# A minibinder for a gammaproteobacterial thioredoxin family protein

The starting design is an 86-residue helical minibinder that lays its third helix against a thioredoxin family protein from a Gammaproteobacteria bacterium. All structures and binding outcomes here are computed, with no affinity measurements behind them.

Target: MSRCAPPAGSDAPEVEVLIIGRGEAAERLKKRLNCAAGALGLRLTLEHLRDDVRAAELGARRGPLVLLNGIPIADGAEPVETIQARLHLAHEGEES

Starting design: SERELILVLLRKIAKEVKSPRLKKLIRKMIREVEEEGKPYTPRSVKNQLLAFAYFHNEGGGSEEEARKEFQRIFKKALKEAKKEVQ

The two are predicted to dock like this:
């Protein structure tokens, strides 16, 4: 029963992520990620790779995974607050 | 066209990266576009190649330095590809 911040407006800083995985676990992870981005005021741009063959070729294990610029930040085990902290740190690392 | 942009982009990235495994994946992606018409975007190319590099430790040195070098290569290749297909 988590509450999510509203989505960031079009003027908000953008963050791009890759979600790898299928099914309800991937959808739950996506929801948590959207919630975390909203709390940070970030406009989230998602790519969702559901192709299991390509996922295996990339080296992804079974189950969902979120990567920000090649850095894993969540796999579905994390509460929203943890995802938020990781997203915040990863986003700050991308700024010059 | 988007197809032409993606093919030029992939070829330029393959030329600049040093990893044989990464080159091999890029050549496979080229075949998928040419032979199957698989839709890629510049974003999907970047994200999948970064994920590949992470899982296979393709940096050799500092992971952060390797990731930044790839992003530099990608950004340059995309800019050049856009000019070429203009």
């Amino acid at each position: 029963m988590s509450r999510c911040a509203p989505p960031a407006g079009s003027d908000a800083p953008e963050v791009e992520v890759l979600i790898i995985g299928r099914g309800e676990a991937a959808e739950r992870l996506k929801k948590r990620l959207n919630c975390a981005a909203g709390a940070l005021g970030l406009r989230l741009t998602l790519e969702h790779l559901r192709d299991d063959v390509r996922a295996a070729e990339l080296g992804a294990r079974r189950g969902p995974l979120v990567l920000l610029n090649g850095i894993p930040i969540a796999d579905g085990a994390e509460p929203v607050e943890t995802i938020q902290a990781r997203l915040h740190l990863a986003h700050e690392g991308e700024e010059s | 066209s988007e197809r032409e942009l993606i093919l030029v982009l992939l070829r330029k990235i393959a030329k600049e990266v040093k990893s044989p495994r990464l080159k091999k994946l890029i050549r496979k992606m080229i075949r998928e576009v040419e032979e199957e018409g698989k839709p890629y975007t510049p974003r999907s190319v970047k994200n999948q190649l970064l994920a590949f590099a992470y899982f296979h430790n393709e940096g050799g040195g500092s992971e952060e330095e390797a990731r930044k070098e790839f992003q530099r290569i990608f950004k340059k290749a995309l800019k050049e590809a856009k000019k070429e297909v203009q």

On binder helix 3, F52, Y54 and F55 cover a largely nonpolar target patch formed by L58, G59, A60, L65 and P72. Charged pairs surround it: binder R43 with target E14 and E16, binder K46 with target E16, binder K28 with target E57, binder E32 with target R54, and binder R67 with target E94.

Swaps are in the binder, and each mutant is compared with its parent, the best design so far.

## S44K and H56L

Under S44K and H56L, the interface is predicted to become much weaker. On helix 3, the new lysine packs against target E47, which serine only grazed, but forms no salt bridge. Leucine gives up the histidine's light touch on target E57, L58 and G59. Binder N47 also leaves target L18, so the longer side chain may be unseating the helix. Neither swap is kept.

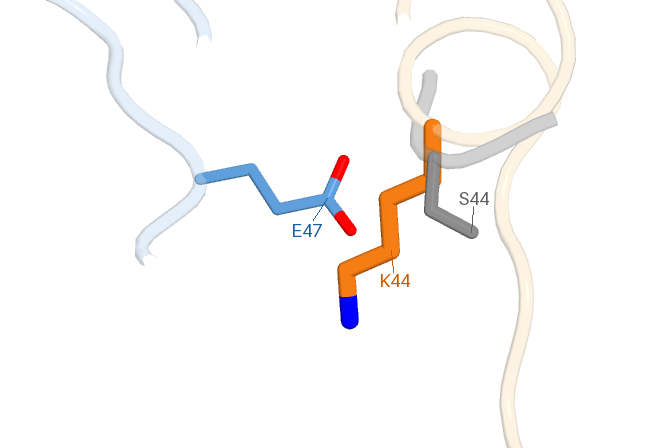
S44K beside target E47, with the old side chain gray, the new one orange and target residues blue. Here and below, any dashes link polar atoms that lie close in one sampled model; the text counts only contacts that most of the models share.

## K28E and A51M

Introduce K28E and A51M and what you get is a predicted decline in binding. Methionine reaches from helix 3 to target L18, I20, L58, A60 and L67, far more than alanine covered. On helix 2, however, the charge reversal removes the salt bridge to target E57. That loss may outweigh the added packing, or methionine may be too bulky. The parent stays.

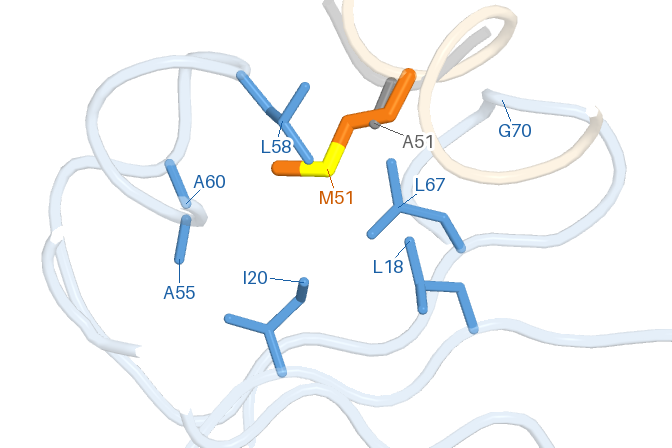
A51M among target L18, I20, L58, A60 and L67.

## Y40Q and Y54R

With Y40Q and Y54R, the binder's modelled hold on the target loosens. The loop glutamine loses the tyrosine's hydrogen bond to target R54. The new arginine on helix 3 still lies against target P72, but probably suits proline less well than an aromatic ring does. Neighbouring binder F55 lets go of target A60 and L65. Both swaps are dropped.

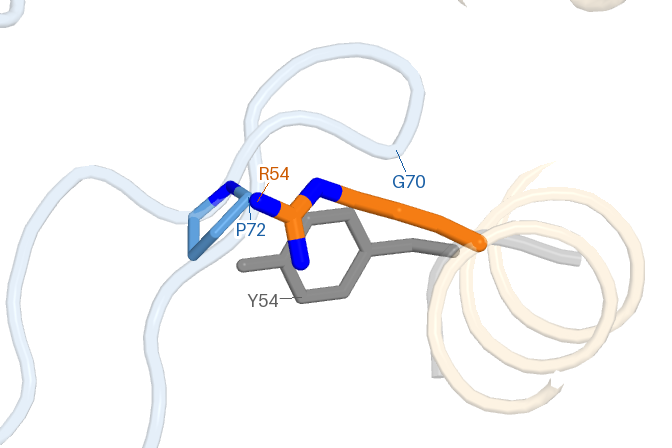
Y54R next to target G70 and P72.

## Q48S and Q71M

Under Q48S and Q71M, the computed interface grows stronger. Neither new side chain adds a contact. Serine gives up a hydrogen bond to target R54 and most of the packing on target L58, while methionine, on helix 4, has no steady partner.

The gains come elsewhere: binder K46 hydrogen-bonds to target N69, Y54 reaches target L67, and F55 reaches target I20. A smaller residue at 48 may let helix 3 settle more closely. This mutant becomes the parent.

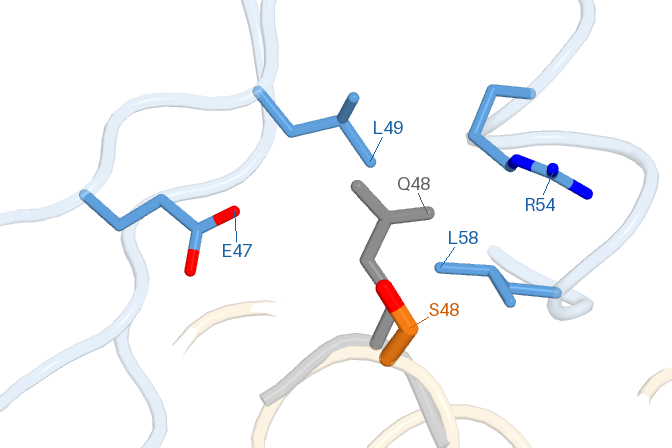
Q48S near target E47, L49, R54 and L58.

## M29Q and R67Y

Introduce M29Q and R67Y and predicted binding falls sharply, leaving no reliable bound arrangement. In the parent, R67 on helix 4 packs against target I71 and pairs with target E94, a salt bridge tyrosine cannot make. Binder M29 only brushes target R54, so a polar replacement might matter more to the binder's own packing. The parent stands.

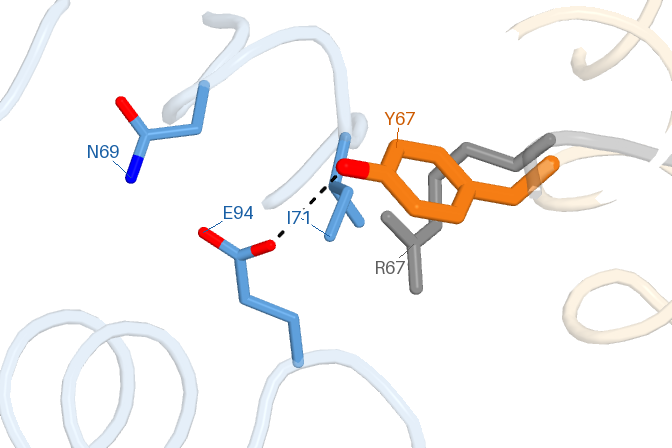
R67Y by target N69, I71 and E94.

## K46L and L50V

With K46L and L50V, the predicted hold loosens greatly, and the binder's placement becomes uncertain. Both positions face target N69 from helix 3. Leucine can supply neither the lysine's hydrogen bond to that residue nor its salt bridge to target E16. Valine is shorter than the leucine it replaces and less favorable in a helix. Neither swap goes forward.

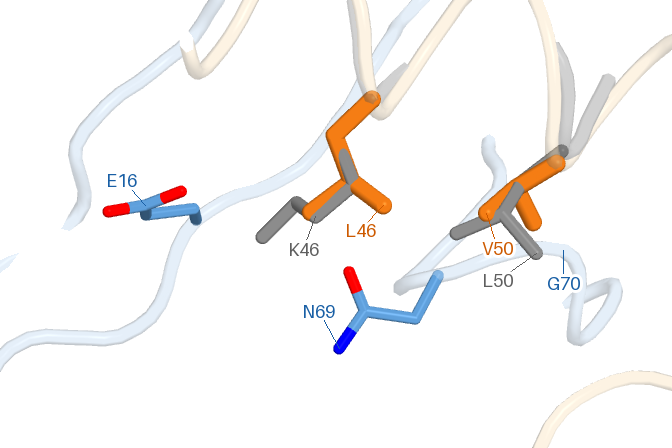
K46L and L50V near target E16, N69 and G70, with the mutant laid onto the parent's pose.

## S48M and Y54I

Under S48M and Y54I, the interface is expected to be far weaker, with no trustworthy docking. Methionine puts bulk back beside target L58, where serine makes only a light touch. Isoleucine removes the ring that spans target L65, L67 and P72. Crowding at one site or poor coverage at the other could be responsible. The parent is retained.

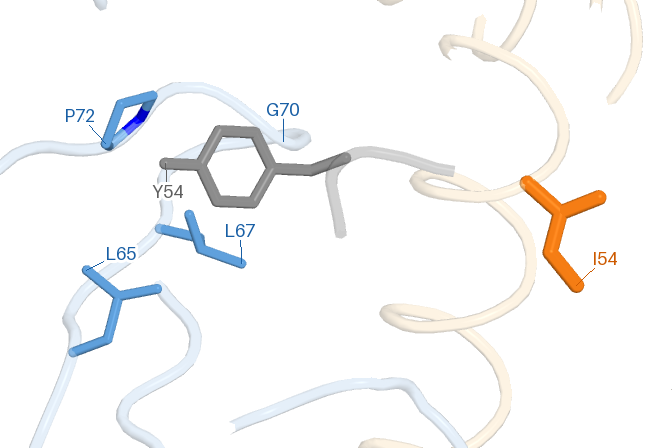
Y54I near target L65, L67 and P72, with the mutant laid onto the parent's pose.

## K38R and R43L

Introduce K38R and R43L and the prediction is an improvement in binding. The new loop arginine packs against target R54 despite their like charges, as flat guanidinium groups can. On helix 3, leucine gives up salt bridges to target E14 and E16 and contact with T45, but still packs on E16. Exposed salt bridges often earn little once the cost of shedding water is paid, which may explain why these are dispensable. Binder M71 now rests on target N69. Both swaps carry forward.

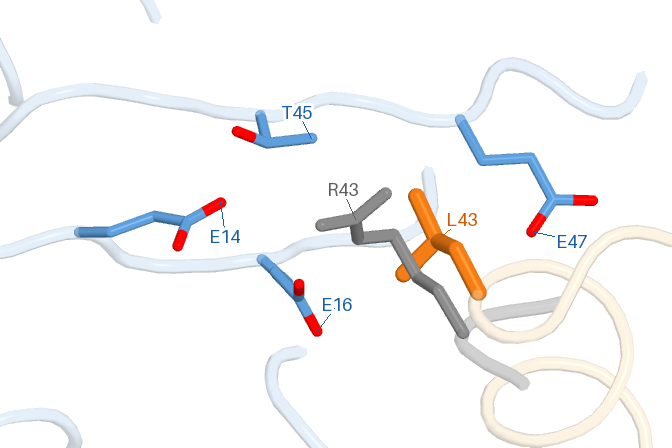
R43L facing target E14, E16, T45 and E47.

## K15R and F70V

With K15R and F70V, the computed hold slackens. Neither position, on helices 1 and 4 respectively, touches the target steadily before or after, so direct contacts do not explain the result. Shrinking the phenylalanine may disturb the binder's own packing. At the interface, binder R38 trades packing on target R54 for a salt bridge with target D51. The parent stays.

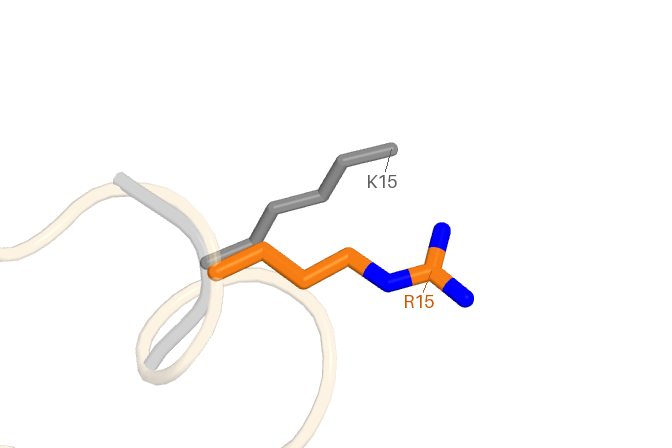
K15R, with the parent laid onto the new pose and no target residue close enough to draw.

## L25T and E32Q

Under L25T and E32Q, the predicted interface weakens severely, and no dependable pose emerges. Both sit on helix 2. Glutamine removes a negative charge near target E57, but also the parent's salt bridge with target R54. Binder L25 only skims target R54 and L58, though a polar, branched threonine there could unsettle the helix. The pair is discarded.

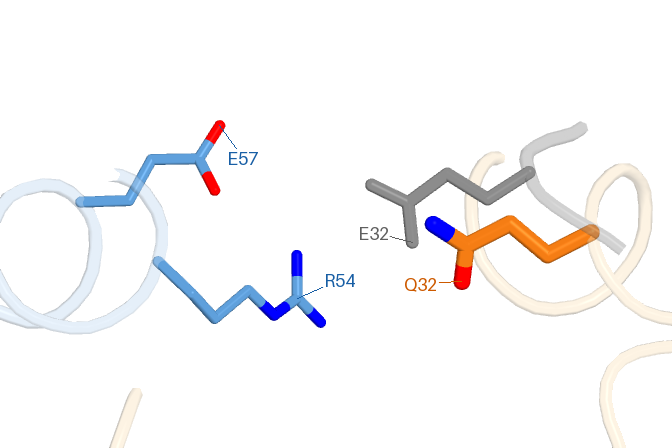
E32Q near target R54 and E57.

## K75R and K82R

Introduce K75R and K82R and you get essentially no shift in predicted binding. Both swaps preserve a positive charge on helix 4, where neither lysine has a steady target contact. R75 comes just within reach of target E94, and R82 still has no partner. The parent keeps its place.

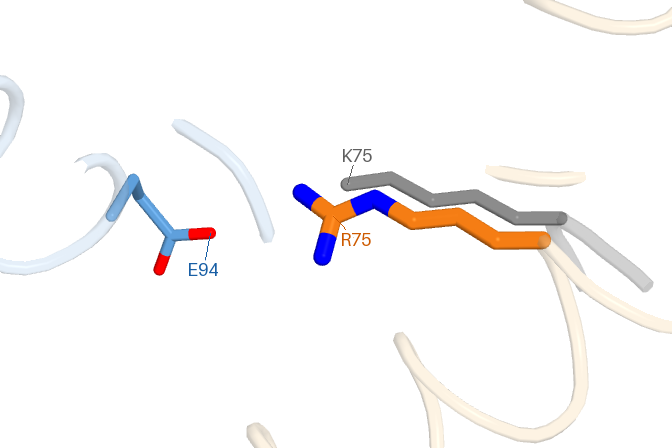
K75R and target E94.

## L49I and K75R

With L49I and K75R, the modelled hold tightens. This time binder R75 forms a salt bridge with target E94, and binder K46 adds packing on target N69. Position 49, on helix 3, has no steady target contact as either residue. Since K75R brought no gain alongside K82R, isoleucine may help indirectly by adjusting how the helices sit. This mutant is the new parent.

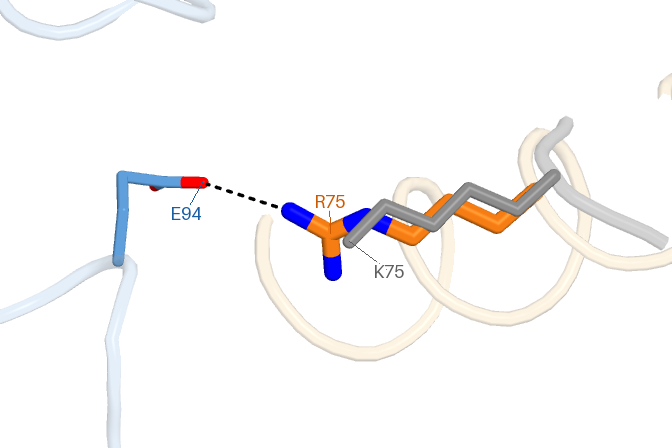
K75R with target E94.

## S44R and Y54L

Under S44R and Y54L, the interface is predicted to be much weaker, and the binder finds no convincing position. The pair echoes earlier swaps: a long, basic side chain replaces the serine beside target E47, and an aliphatic one replaces the ring over target L65, L67 and P72. Either could disturb the seating of helix 3. Neither is kept.

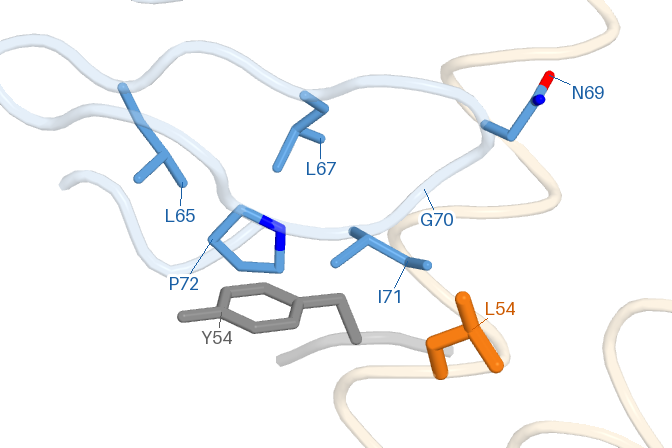
Y54L near target L65, L67 and P72.

## Y54W and R67N

Introduce Y54W and R67N and computed binding declines. Tryptophan keeps contact with target L67 and P72 but misses L65, so a larger ring does not give better coverage. Asparagine hydrogen-bonds to the backbone of target N69, but lacks the arginine's packing along target N69, G70 and I71. Binder K46 also loses its packing on that target asparagine. The parent stands.

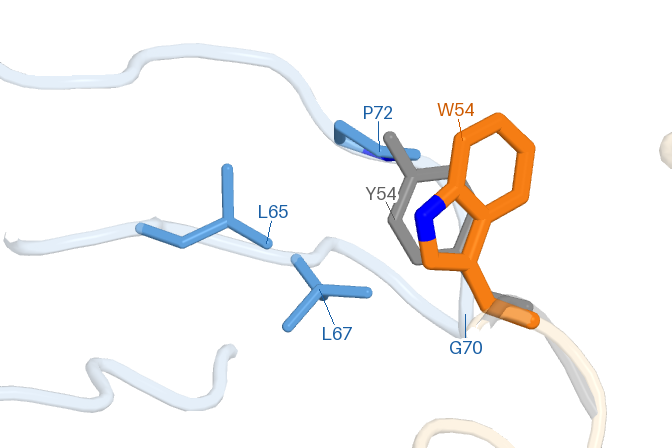
Y54W beside target L65, L67, G70 and P72.

## K23R and L43I

With K23R and L43I, the predicted hold is about the same. Position 23, on helix 2, has no steady target contact either way. Isoleucine packs on target E16 as leucine does, but loses target E47, and binder M71 slips off target N69. Position 43 appears to accept either aliphatic shape. The parent is retained.

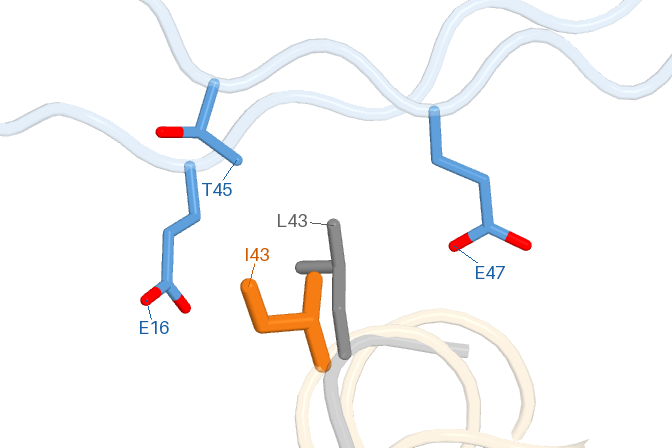
L43I facing target E16, T45 and E47.

## L43R and M71Q

Under L43R and M71Q, which both restore starting residues, the modelled interface becomes weaker. Arginine regains its salt bridges to target E14 and E16, and glutamine hydrogen-bonds to target N69 and E94. Meanwhile binder K46 loses its grip on target N69, and binder R75 its salt bridge to target E94. Glutamine may be competing for those partners. Both reversions are dropped.

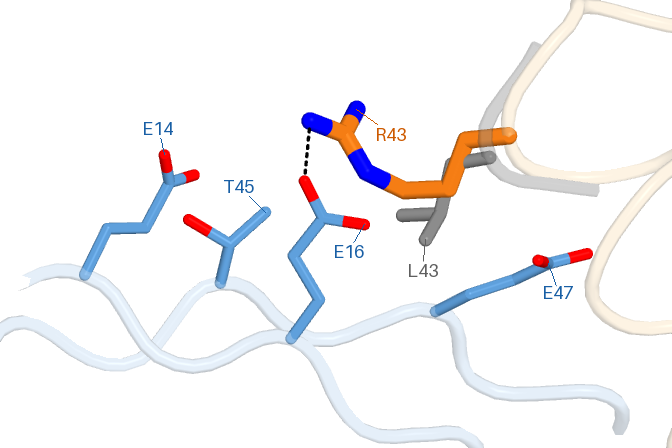
L43R facing target E14, E16, T45 and E47.

## Y54W and R67H

Introduce Y54W and R67H and what you get is a steep predicted decline, with no credible bound pose. The same tryptophan kept a pose alongside R67N, which points to histidine, at least in this pairing, for the further loss. Its short, rigid ring probably cannot follow target N69, G70 and I71 as arginine does. The parent stays.

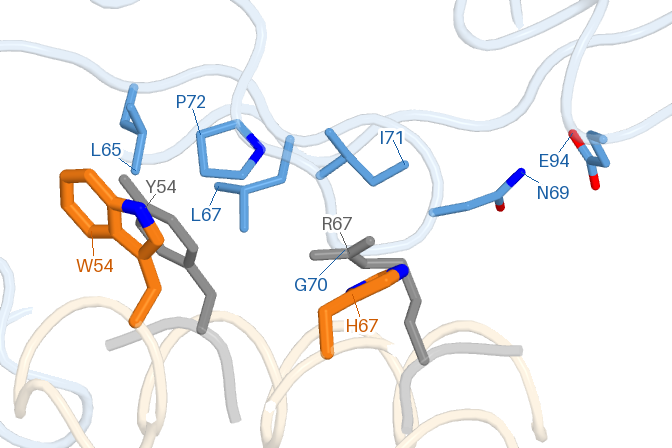
Y54W and R67H near target L65, L67, N69, G70, I71 and P72.

## R38L and F55I

With R38L and F55I, the expected hold loosens drastically, and the docking is unresolved. In the parent, F55 lies against target I20, G59, A60 and L65, a surface that the smaller isoleucine is unlikely to fill. Leucine removes a like charge near target R54, but also the arginine that packs against it. Neither swap goes forward.

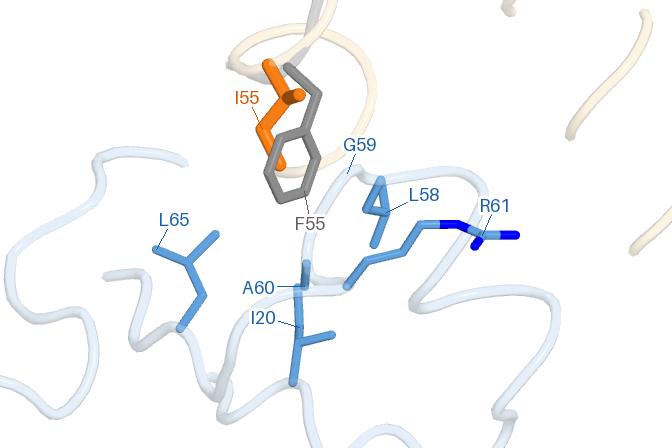
F55I among target I20, L58, G59, A60 and L65.

## E32K and L50E

Under E32K and L50E, the predicted interface is far weaker and has no well-defined pose. Lysine might complement target E57, but it also brings positive charge toward target R54. Glutamate places a charge where leucine packs on target N69, and shielding that charge from water could be costly. The parent is kept.

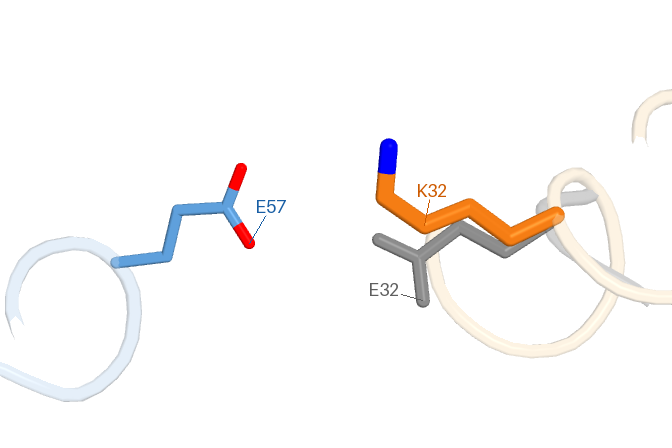
E32K near target E57, with the mutant laid onto the parent's pose.

## What the target wants from a binder

The best design carries K38R, R43L, Q48S, L49I, Q71M and K75R. It is predicted to bind far better than the start, with a confidently modelled interface.

Final design: SERELILVLLRKIAKEVKSPRLKKLIRKMIREVEEEGRPYTPLSVKNSILAFAYFHNEGGGSEEEARKEFMRIFRKALKEAKKEVQ

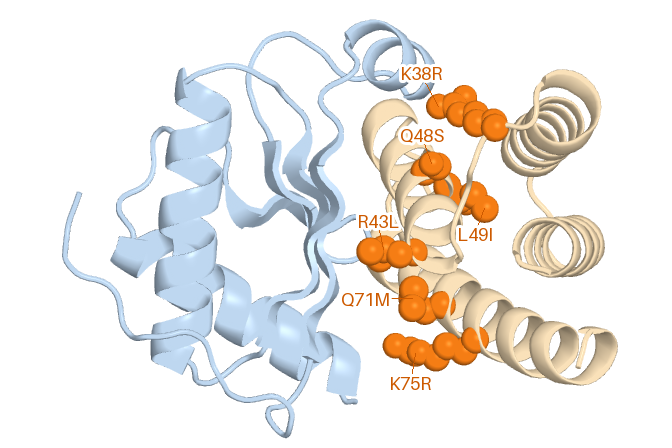
The final complex, with the target pale blue, the binder pale orange and side chains that differ from the start as orange spheres.

Because swaps came in pairs, preferences at single positions are inferences. The predictions favor an aromatic center on binder helix 3: F52 on target L58, Y54 across target L65, L67 and P72, and F55 against target I20, G59, A60 and L65. Nearby, they favor serines at binder 44 and 48, leucine or isoleucine at 43, and isoleucine at 49 when paired with R75.

Around target N69, the favored binder side chains are K46, L50, R67 and M71, all long or nonpolar enough to pack on that loop. The rim keeps salt bridges from binder K28 to target E57, binder K46 to target E16, and binder R75 to target E94. Binder N47 hydrogen-bonds to target E47, and binder R38 packs on target R54.

The predictions argue against replacing binder Y54, F55, L50, R67 or E32, against long side chains at 44 and 48, and against adding polar contacts at the expense of established ones.